The target is a trafficking protein particle complex subunit from Blastocystis.

Target sequence: MGINESAFSFLFSEFISYEKRRVSSSAELEQKMDQAGFEVGFKILESLYPRVKPGRRPTKLMDVLQFISSPCWNHLFGRTIDSLEKGTDNDNEYILTDYQPLCSKFISVPKELGEFSCCSFVGGIIRGIMSGAGFPCSVTAYDMKDEEKEGYALYLIRLESS

Starting binder sequence: SRRARERRALRRELLAENRREARRNGRTSDADDAAIRGLVEKLLDFVEAQLDGDDPRVVELFVDIIVNN

Predicted starting complex, target first:
Amino acid sequence: MGINESAFSFLFSEFISYEKRRVSSSAELEQKMDQAGFEVGFKILESLYPRVKPGRRPTKLMDVLQFISSPCWNHLFGRTIDSLEKGTDNDNEYILTDYQPLCSKFISVPKELGEFSCCSFVGGIIRGIMSGAGFPCSVTAYDMKDEEKEGYALYLIRLESS
Amino acid sequence: SRRARERRALRRELLAENRREARRNGRTSDADDAAIRGLVEKLLDFVEAQLDGDDPRVVELFVDIIVNN
């Protein structure tokens, strides 16, 4: 994904730089990133899914999760996601893990805004794809940093109860 | 002008990054060059317009990058 990665990095950096001048908190910036990601995710499903599975609609949850984990992730980041796991305590929860989060590499954390996670945009994309496929959910993006390990991203998908 | 110099510098930087990526991926097509230049001009137009996150063109540009390239 040569040009896609460079173009994505540039656009994402410019989008964040513009929005941070207009918001008053990191929470507000993360909300704007999540909403933009949601709209992007909804359109990705419409545009990309038919190319991956011609003549089919996303009717099963696992098909949508696999679409996100492999072909969608590959178009975004040039690789499949590192893991997709079902939540242990709740049948409605799924966890995506990315040990090499590209979104964290693009953006300097704005110190004047406190802690900031650029992974909210990717979380939004996941939520948009899920919602577009008929599986409304919440997605929480965690920026997992510690001194023993390079930072990684964790996306908790929590489906709405039927 | 200052704006024109900044635009030329950004164009040069984006095209140079693309050439490094093309070499890493073994890509050398002339059709790819035209598409790359078109995308770079769209990105430069976005910077000059200073579109906010509420403008639907931001979403469309992200989708274009992800899905169509």

Every structure and every effect on binding described here is a computed prediction, not a measurement.

The first step makes the replacement I66V in the starting binder, which serves as the template, the best design so far. I66, in helix 3, rests against target I44 and L76, and its backbone hydrogen-bonds to H75. If I66V goes ahead, the template is predicted to remain the better binder. The variant has no reliable docked position. Valine is one carbon shorter and may underfill this hydrophobic site.

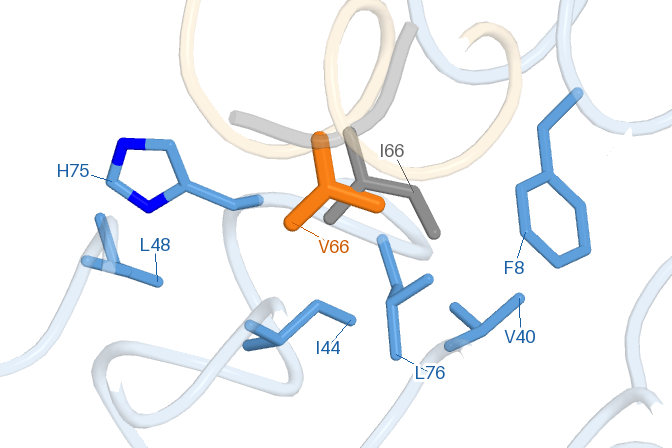
I66V beside target F8, V40, I44, L48, H75 and L76, with the old side chain gray, the new one orange and target residues blue. Throughout, dashed lines are the polar contacts of just the one model drawn; the description keeps to bonds found in a majority of the models.

Next comes E21P in helix 1, where the glutamate touches target G2, hydrogen-bonds to S6 and lies near the similarly charged E5. The mutant looks like a step backward in predicted binding, and its placement on the target is uncertain. Proline lacks the amide hydrogen that a helix needs, so it may distort the backbone here.

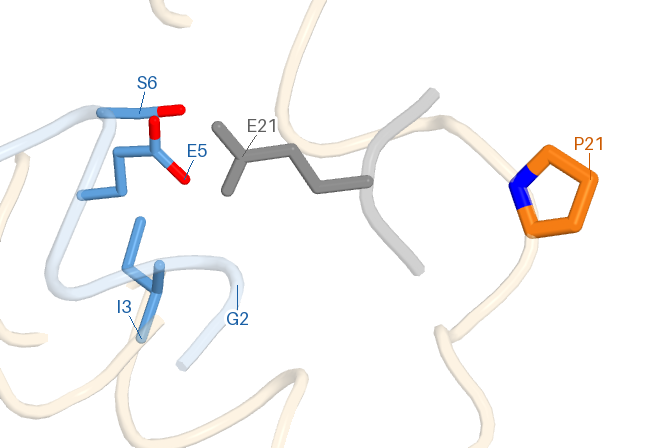
E21P laid onto the template's pose, near target G2, I3, E5 and S6.

L43F replaces a helix 2 leucine that sits against target A7, F10 and L11. With it in place, the binder is expected to bind worse. No convincing complex emerges, so the reason is tentative: a rigid aromatic ring may not fit the space that leucine occupies.

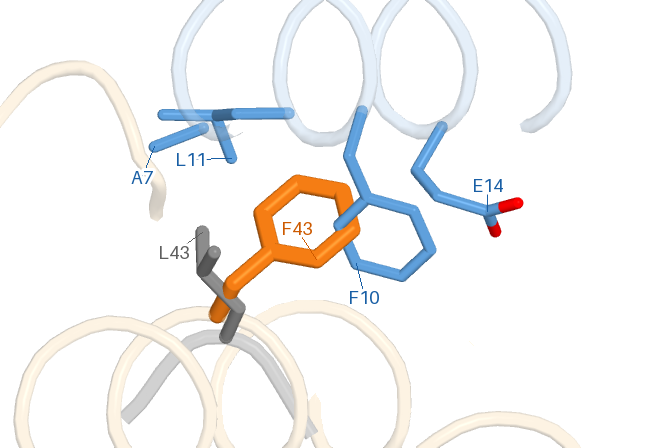
L43F laid onto the template's pose, with target A7, F10, L11 and E14.

F62L changes a helix 3 residue surrounded by target F8, L11, F12, F15, V40 and F121. The template is predicted to outperform this variant, whose binding position is left unresolved. Leucine offers less surface to this largely aromatic pocket, and the starting design may be unable to spare it.

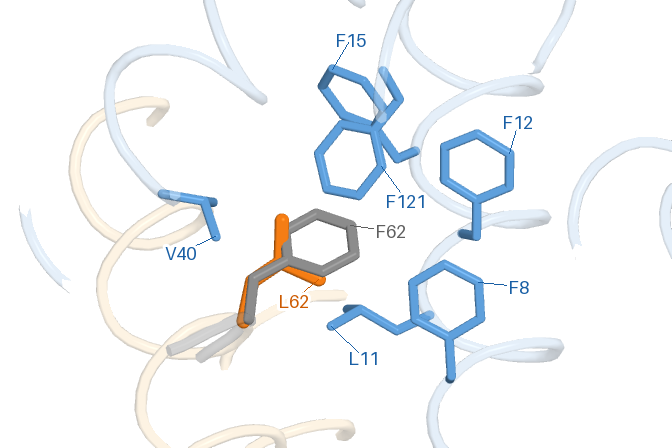
F62L among target F8, L11, F12, F15, V40 and F121.

One turn earlier in helix 3, V58E replaces a valine that leans on target F15. The mutant looks like a setback in modelled binding, again without a dependable docked structure. A carboxylate pressed against a phenyl ring would probably lose water without gaining a polar partner.

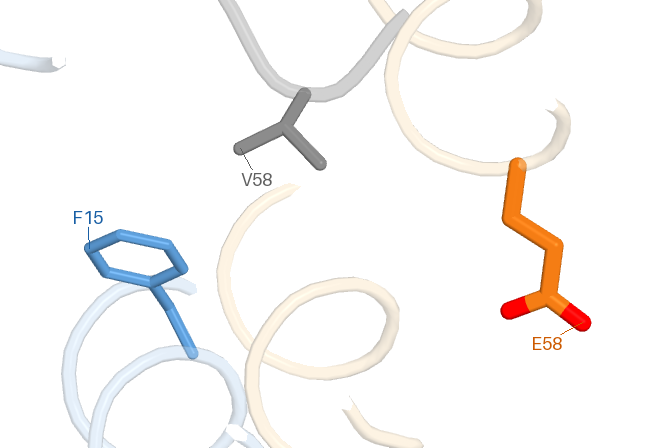
V58E laid onto the template's pose, next to target F15.

The following step is N18L in helix 1, where the asparagine contacts target I3. With this replacement, the binder is predicted to bind far better, and it becomes the template. L18 lies against target S6 and A7, and the contacts around it shift. Binder E17 gains a hydrogen bond to S6, and E21 gains one to the E5 backbone, while binder I36 leaves target I3. Asparagine is a poor helix former, so a steadier helix 1, better seated against the start of the target chain, may explain the gain.

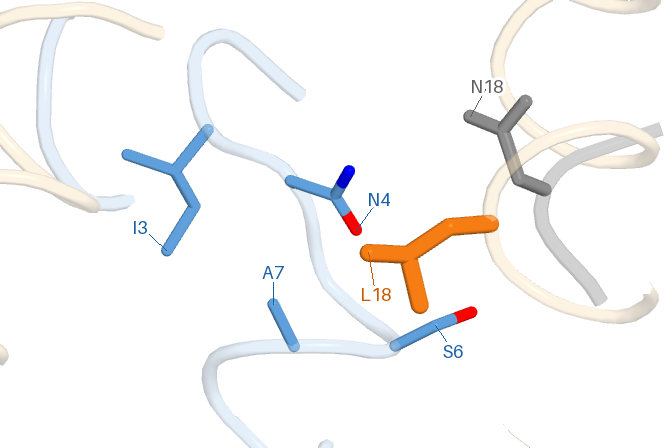
N18L near target I3, N4, S6 and A7.

Q50A shortens a helix 2 glutamine that hydrogen-bonds to the backbone of target E14 and touches Y18. The variant is predicted to outperform the template, and it takes over that role with both N18L and Q50A. Alanine keeps the contact with target Y18, which now also meets binder V58 and hydrogen-bonds to binder D55. Binder F62 reaches A36, while V59 leaves E39 and V40. The small side chain probably lets the start of helix 3 settle around the tyrosine, outweighing the lost hydrogen bond.

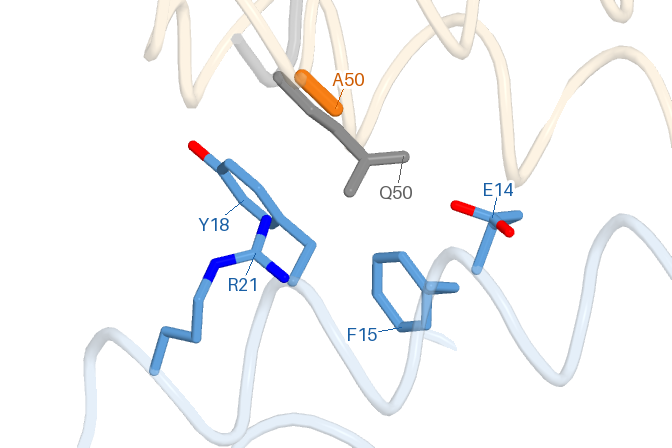
Q50A with target E14, F15, Y18 and R21.

F62L is now tried on this template, where the phenylalanine contacts target L11, F12, F15, A36 and F121. The mutant looks like a wash in predicted binding, and the template stays. Leucine keeps L11, F15 and F121 but gives up F12 and A36, and the backbone of binder I66 gains a hydrogen bond to H75. The same replacement hurt the starting design, which suggests that better support elsewhere makes the ring dispensable.

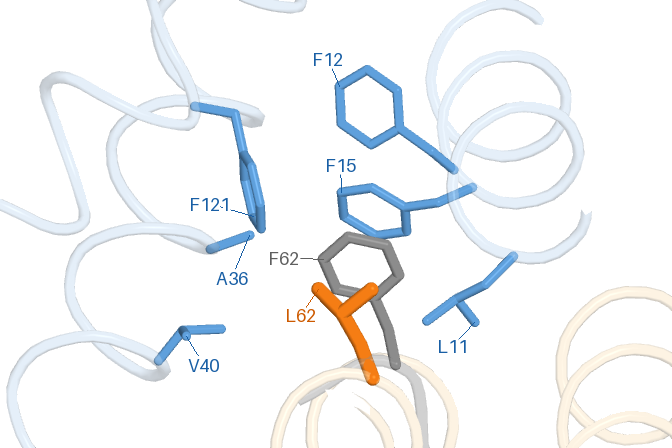
F62L among target L11, F12, F15, A36, V40 and F121.

L18Q revisits helix 1, where the leucine now only grazes target S6 and A7. With glutamine there, the binder is expected to bind about the same, so L18 is kept. Q18 hydrogen-bonds to target N4 and S6, while binder E17 loses its bond to S6. Since a polar residue does as well, hydrophobic contact is unlikely to explain the earlier gain. Leucine and glutamine are both longer than asparagine and more comfortable in a helix, and either property may matter.

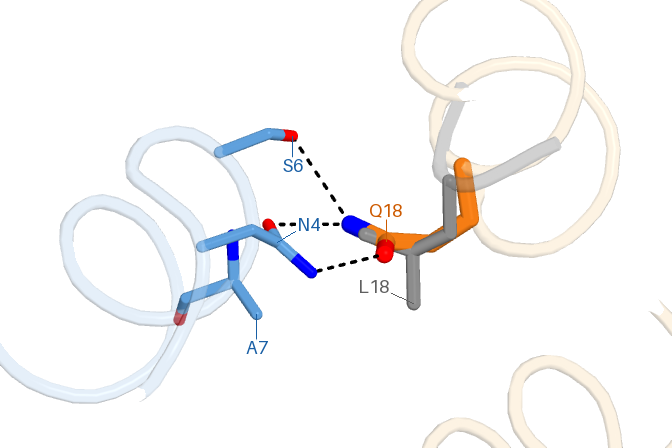
L18Q near target N4, S6 and A7.

Near the end of helix 3, V67M replaces a valine that nestles against target V40, K43 and I44 and hydrogen-bonds to H75 through its backbone. If V67M goes ahead, the template is predicted to be the better binder by a wide margin. Methionine keeps I44 and the backbone bond and touches H75, but loses V40 and K43. Binder I66 also leaves V40, and V63 leaves E39. The long, flexible side chain seems to fit poorly where a compact one sat, disturbing its neighbours along the helix.

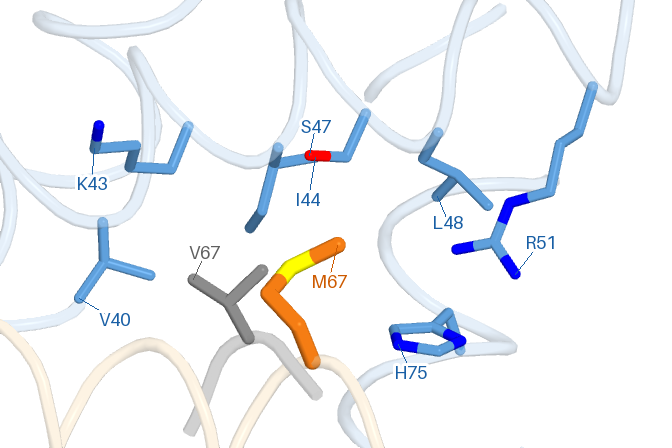
V67M with target V40, K43, I44, S47, L48, R51 and H75.

L43V puts a shorter, branched residue in place of the helix 2 leucine that spans target A7, F10 and L11. The mutant looks like a loss in predicted affinity and is set aside. Valine reaches only F10. New polar contacts appear farther along, including a salt bridge from binder D54 to target R22, although binder D55 loses a hydrogen bond to Y18. These gains apparently cannot make up for the thinner hydrophobic packing.

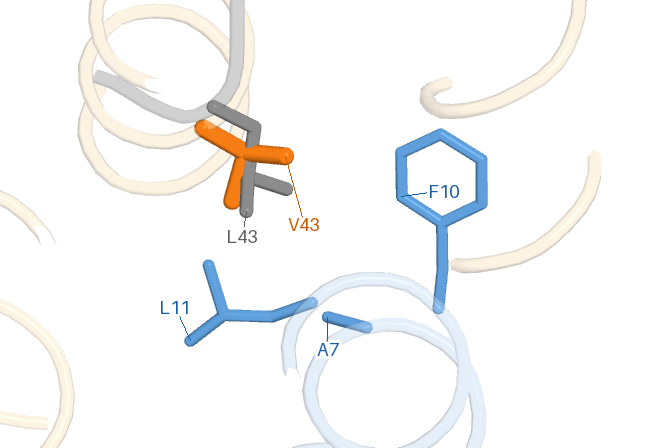
L43V facing target A7, F10 and L11.

E21Y replaces the helix 1 glutamate, which here hydrogen-bonds to the backbone of target E5 and S6 while sitting close to the negative charge of E5. With tyrosine in place, predicted binding is essentially unchanged, and the template stands. The ring lies against target N4 and E5. New packing and relief from charge repulsion may offset the lost hydrogen bonds. This also suggests that the trouble with proline came from the backbone, since the glutamate itself can be spared.

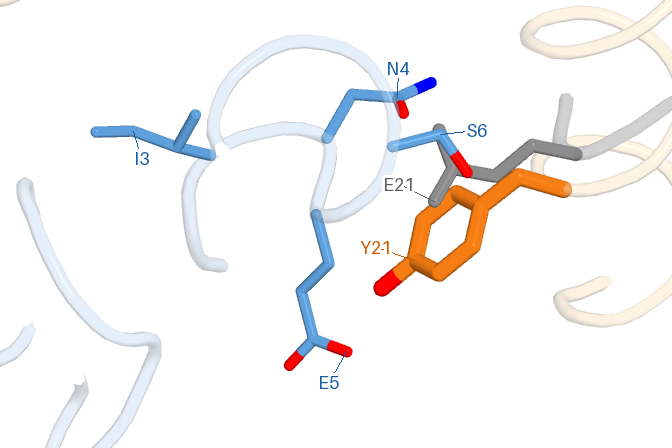
E21Y near target I3, N4, E5 and S6.

F46Y adds a hydroxyl to a helix 2 ring that touches target L11, E14 and F15. The variant is predicted to match the template and is not carried forward. Tyrosine keeps L11 and E14 but loses F15. At target Y18, binder P56 gains a contact, while V58 loses its own and D55 loses a hydrogen bond. The site seems to absorb the hydroxyl through small rearrangements that cancel out.

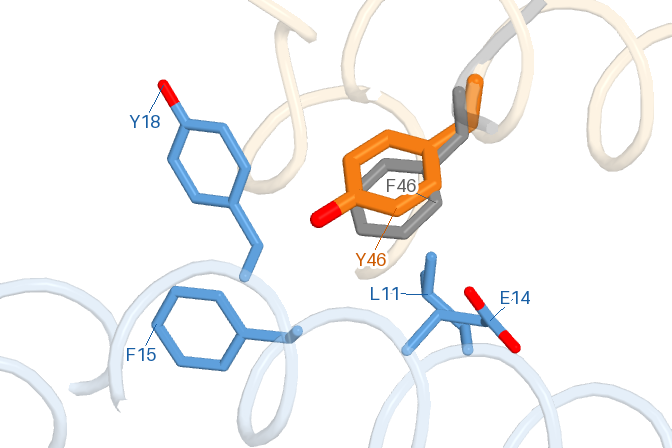
F46Y with target L11, E14, F15 and Y18.

A50L enlarges the helix 2 alanine, whose only partner is target Y18. The mutant looks like a step backward in computed binding, so alanine stays. Leucine touches more of the target, reaching E14, F15 and Y18, yet binder E17 and E21 both lose hydrogen bonds to S6. Bulk here may shift the whole binder at the expense of distant contacts, which fits alanine also being preferred to glutamine.

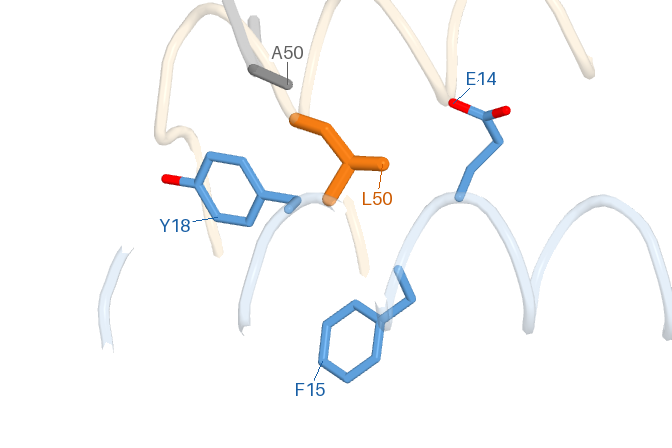
A50L against target E14, F15 and Y18.

I66L changes the branching of a helix 3 residue now seated among target F8, L11, V40 and F121. With this replacement, the binder is expected to bind about as well, and the template is retained. Leucine keeps all of these partners and adds a backbone hydrogen bond to H75. Side-chain volume may matter more than exact shape here, although the smaller valine was tried only on the starting design.

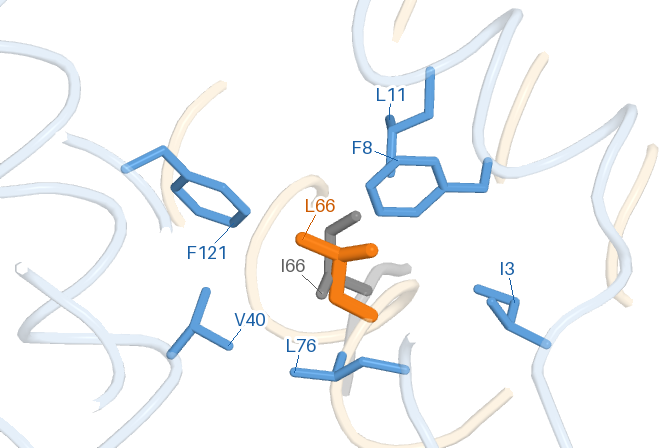
I66L among target I3, F8, L11, V40, L76 and F121.

L43A cuts the helix 2 leucine that covers target A7, F10 and L11 down to a methyl group. If L43A goes ahead, the template is predicted to bind better than the variant. Alanine only brushes F10 and L11, and binder I66 also loses contact with L11. Together with the valine and phenylalanine results, this points to a site that suits the length and shape of leucine.

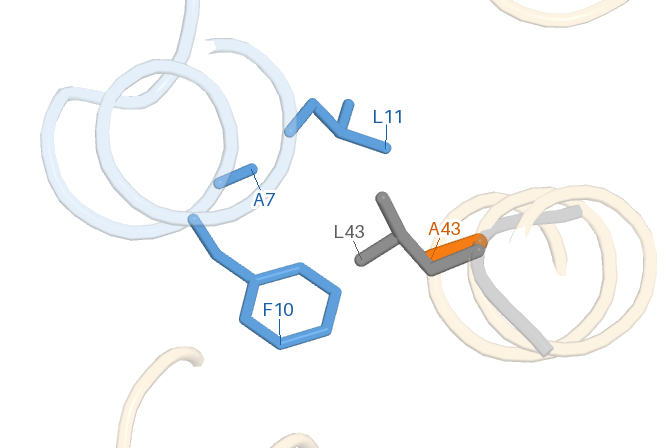
L43A facing target A7, F10 and L11.

The best design overall carries N18L and Q50A. It is predicted to bind far better than the starting design, and its interface is modelled with confidence.

Final binder sequence: SRRARERRALRRELLAELRREARRNGRTSDADDAAIRGLVEKLLDFVEAALDGDDPRVVELFVDIIVNN

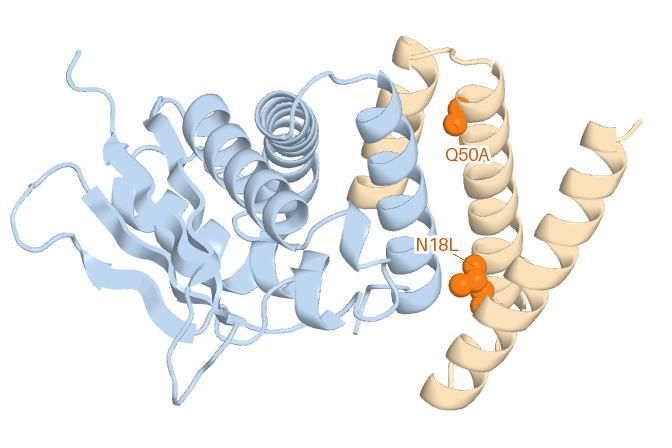
The whole final complex, with the target pale blue, the binder pale orange and the side chains changed by N18L and Q50A as orange spheres.

For this target, the predictions favor a binder that covers the hydrophobic surface formed by target A7, F8, F10, L11, F15, V40, I44 and F121 with closely fitted side chains. Binder position 43 prefers leucine, and position 67 strongly prefers valine to methionine. Position 66 takes isoleucine or leucine, and position 46 takes phenylalanine or tyrosine. Phenylalanine is the safer choice at 62, since leucine matches it only in the improved design.

At the edges, the predictions favor a small residue at binder position 50, facing target Y18, and leucine or glutamine over asparagine at binder position 18, near target S6 and A7. Binder position 21 accepts glutamate or tyrosine. The changes to avoid are proline at 21, a negative charge at 58 against target F15, a smaller residue at 43 or 66, and added bulk at 43, 50 or 67, even when the larger side chain touches more of the target.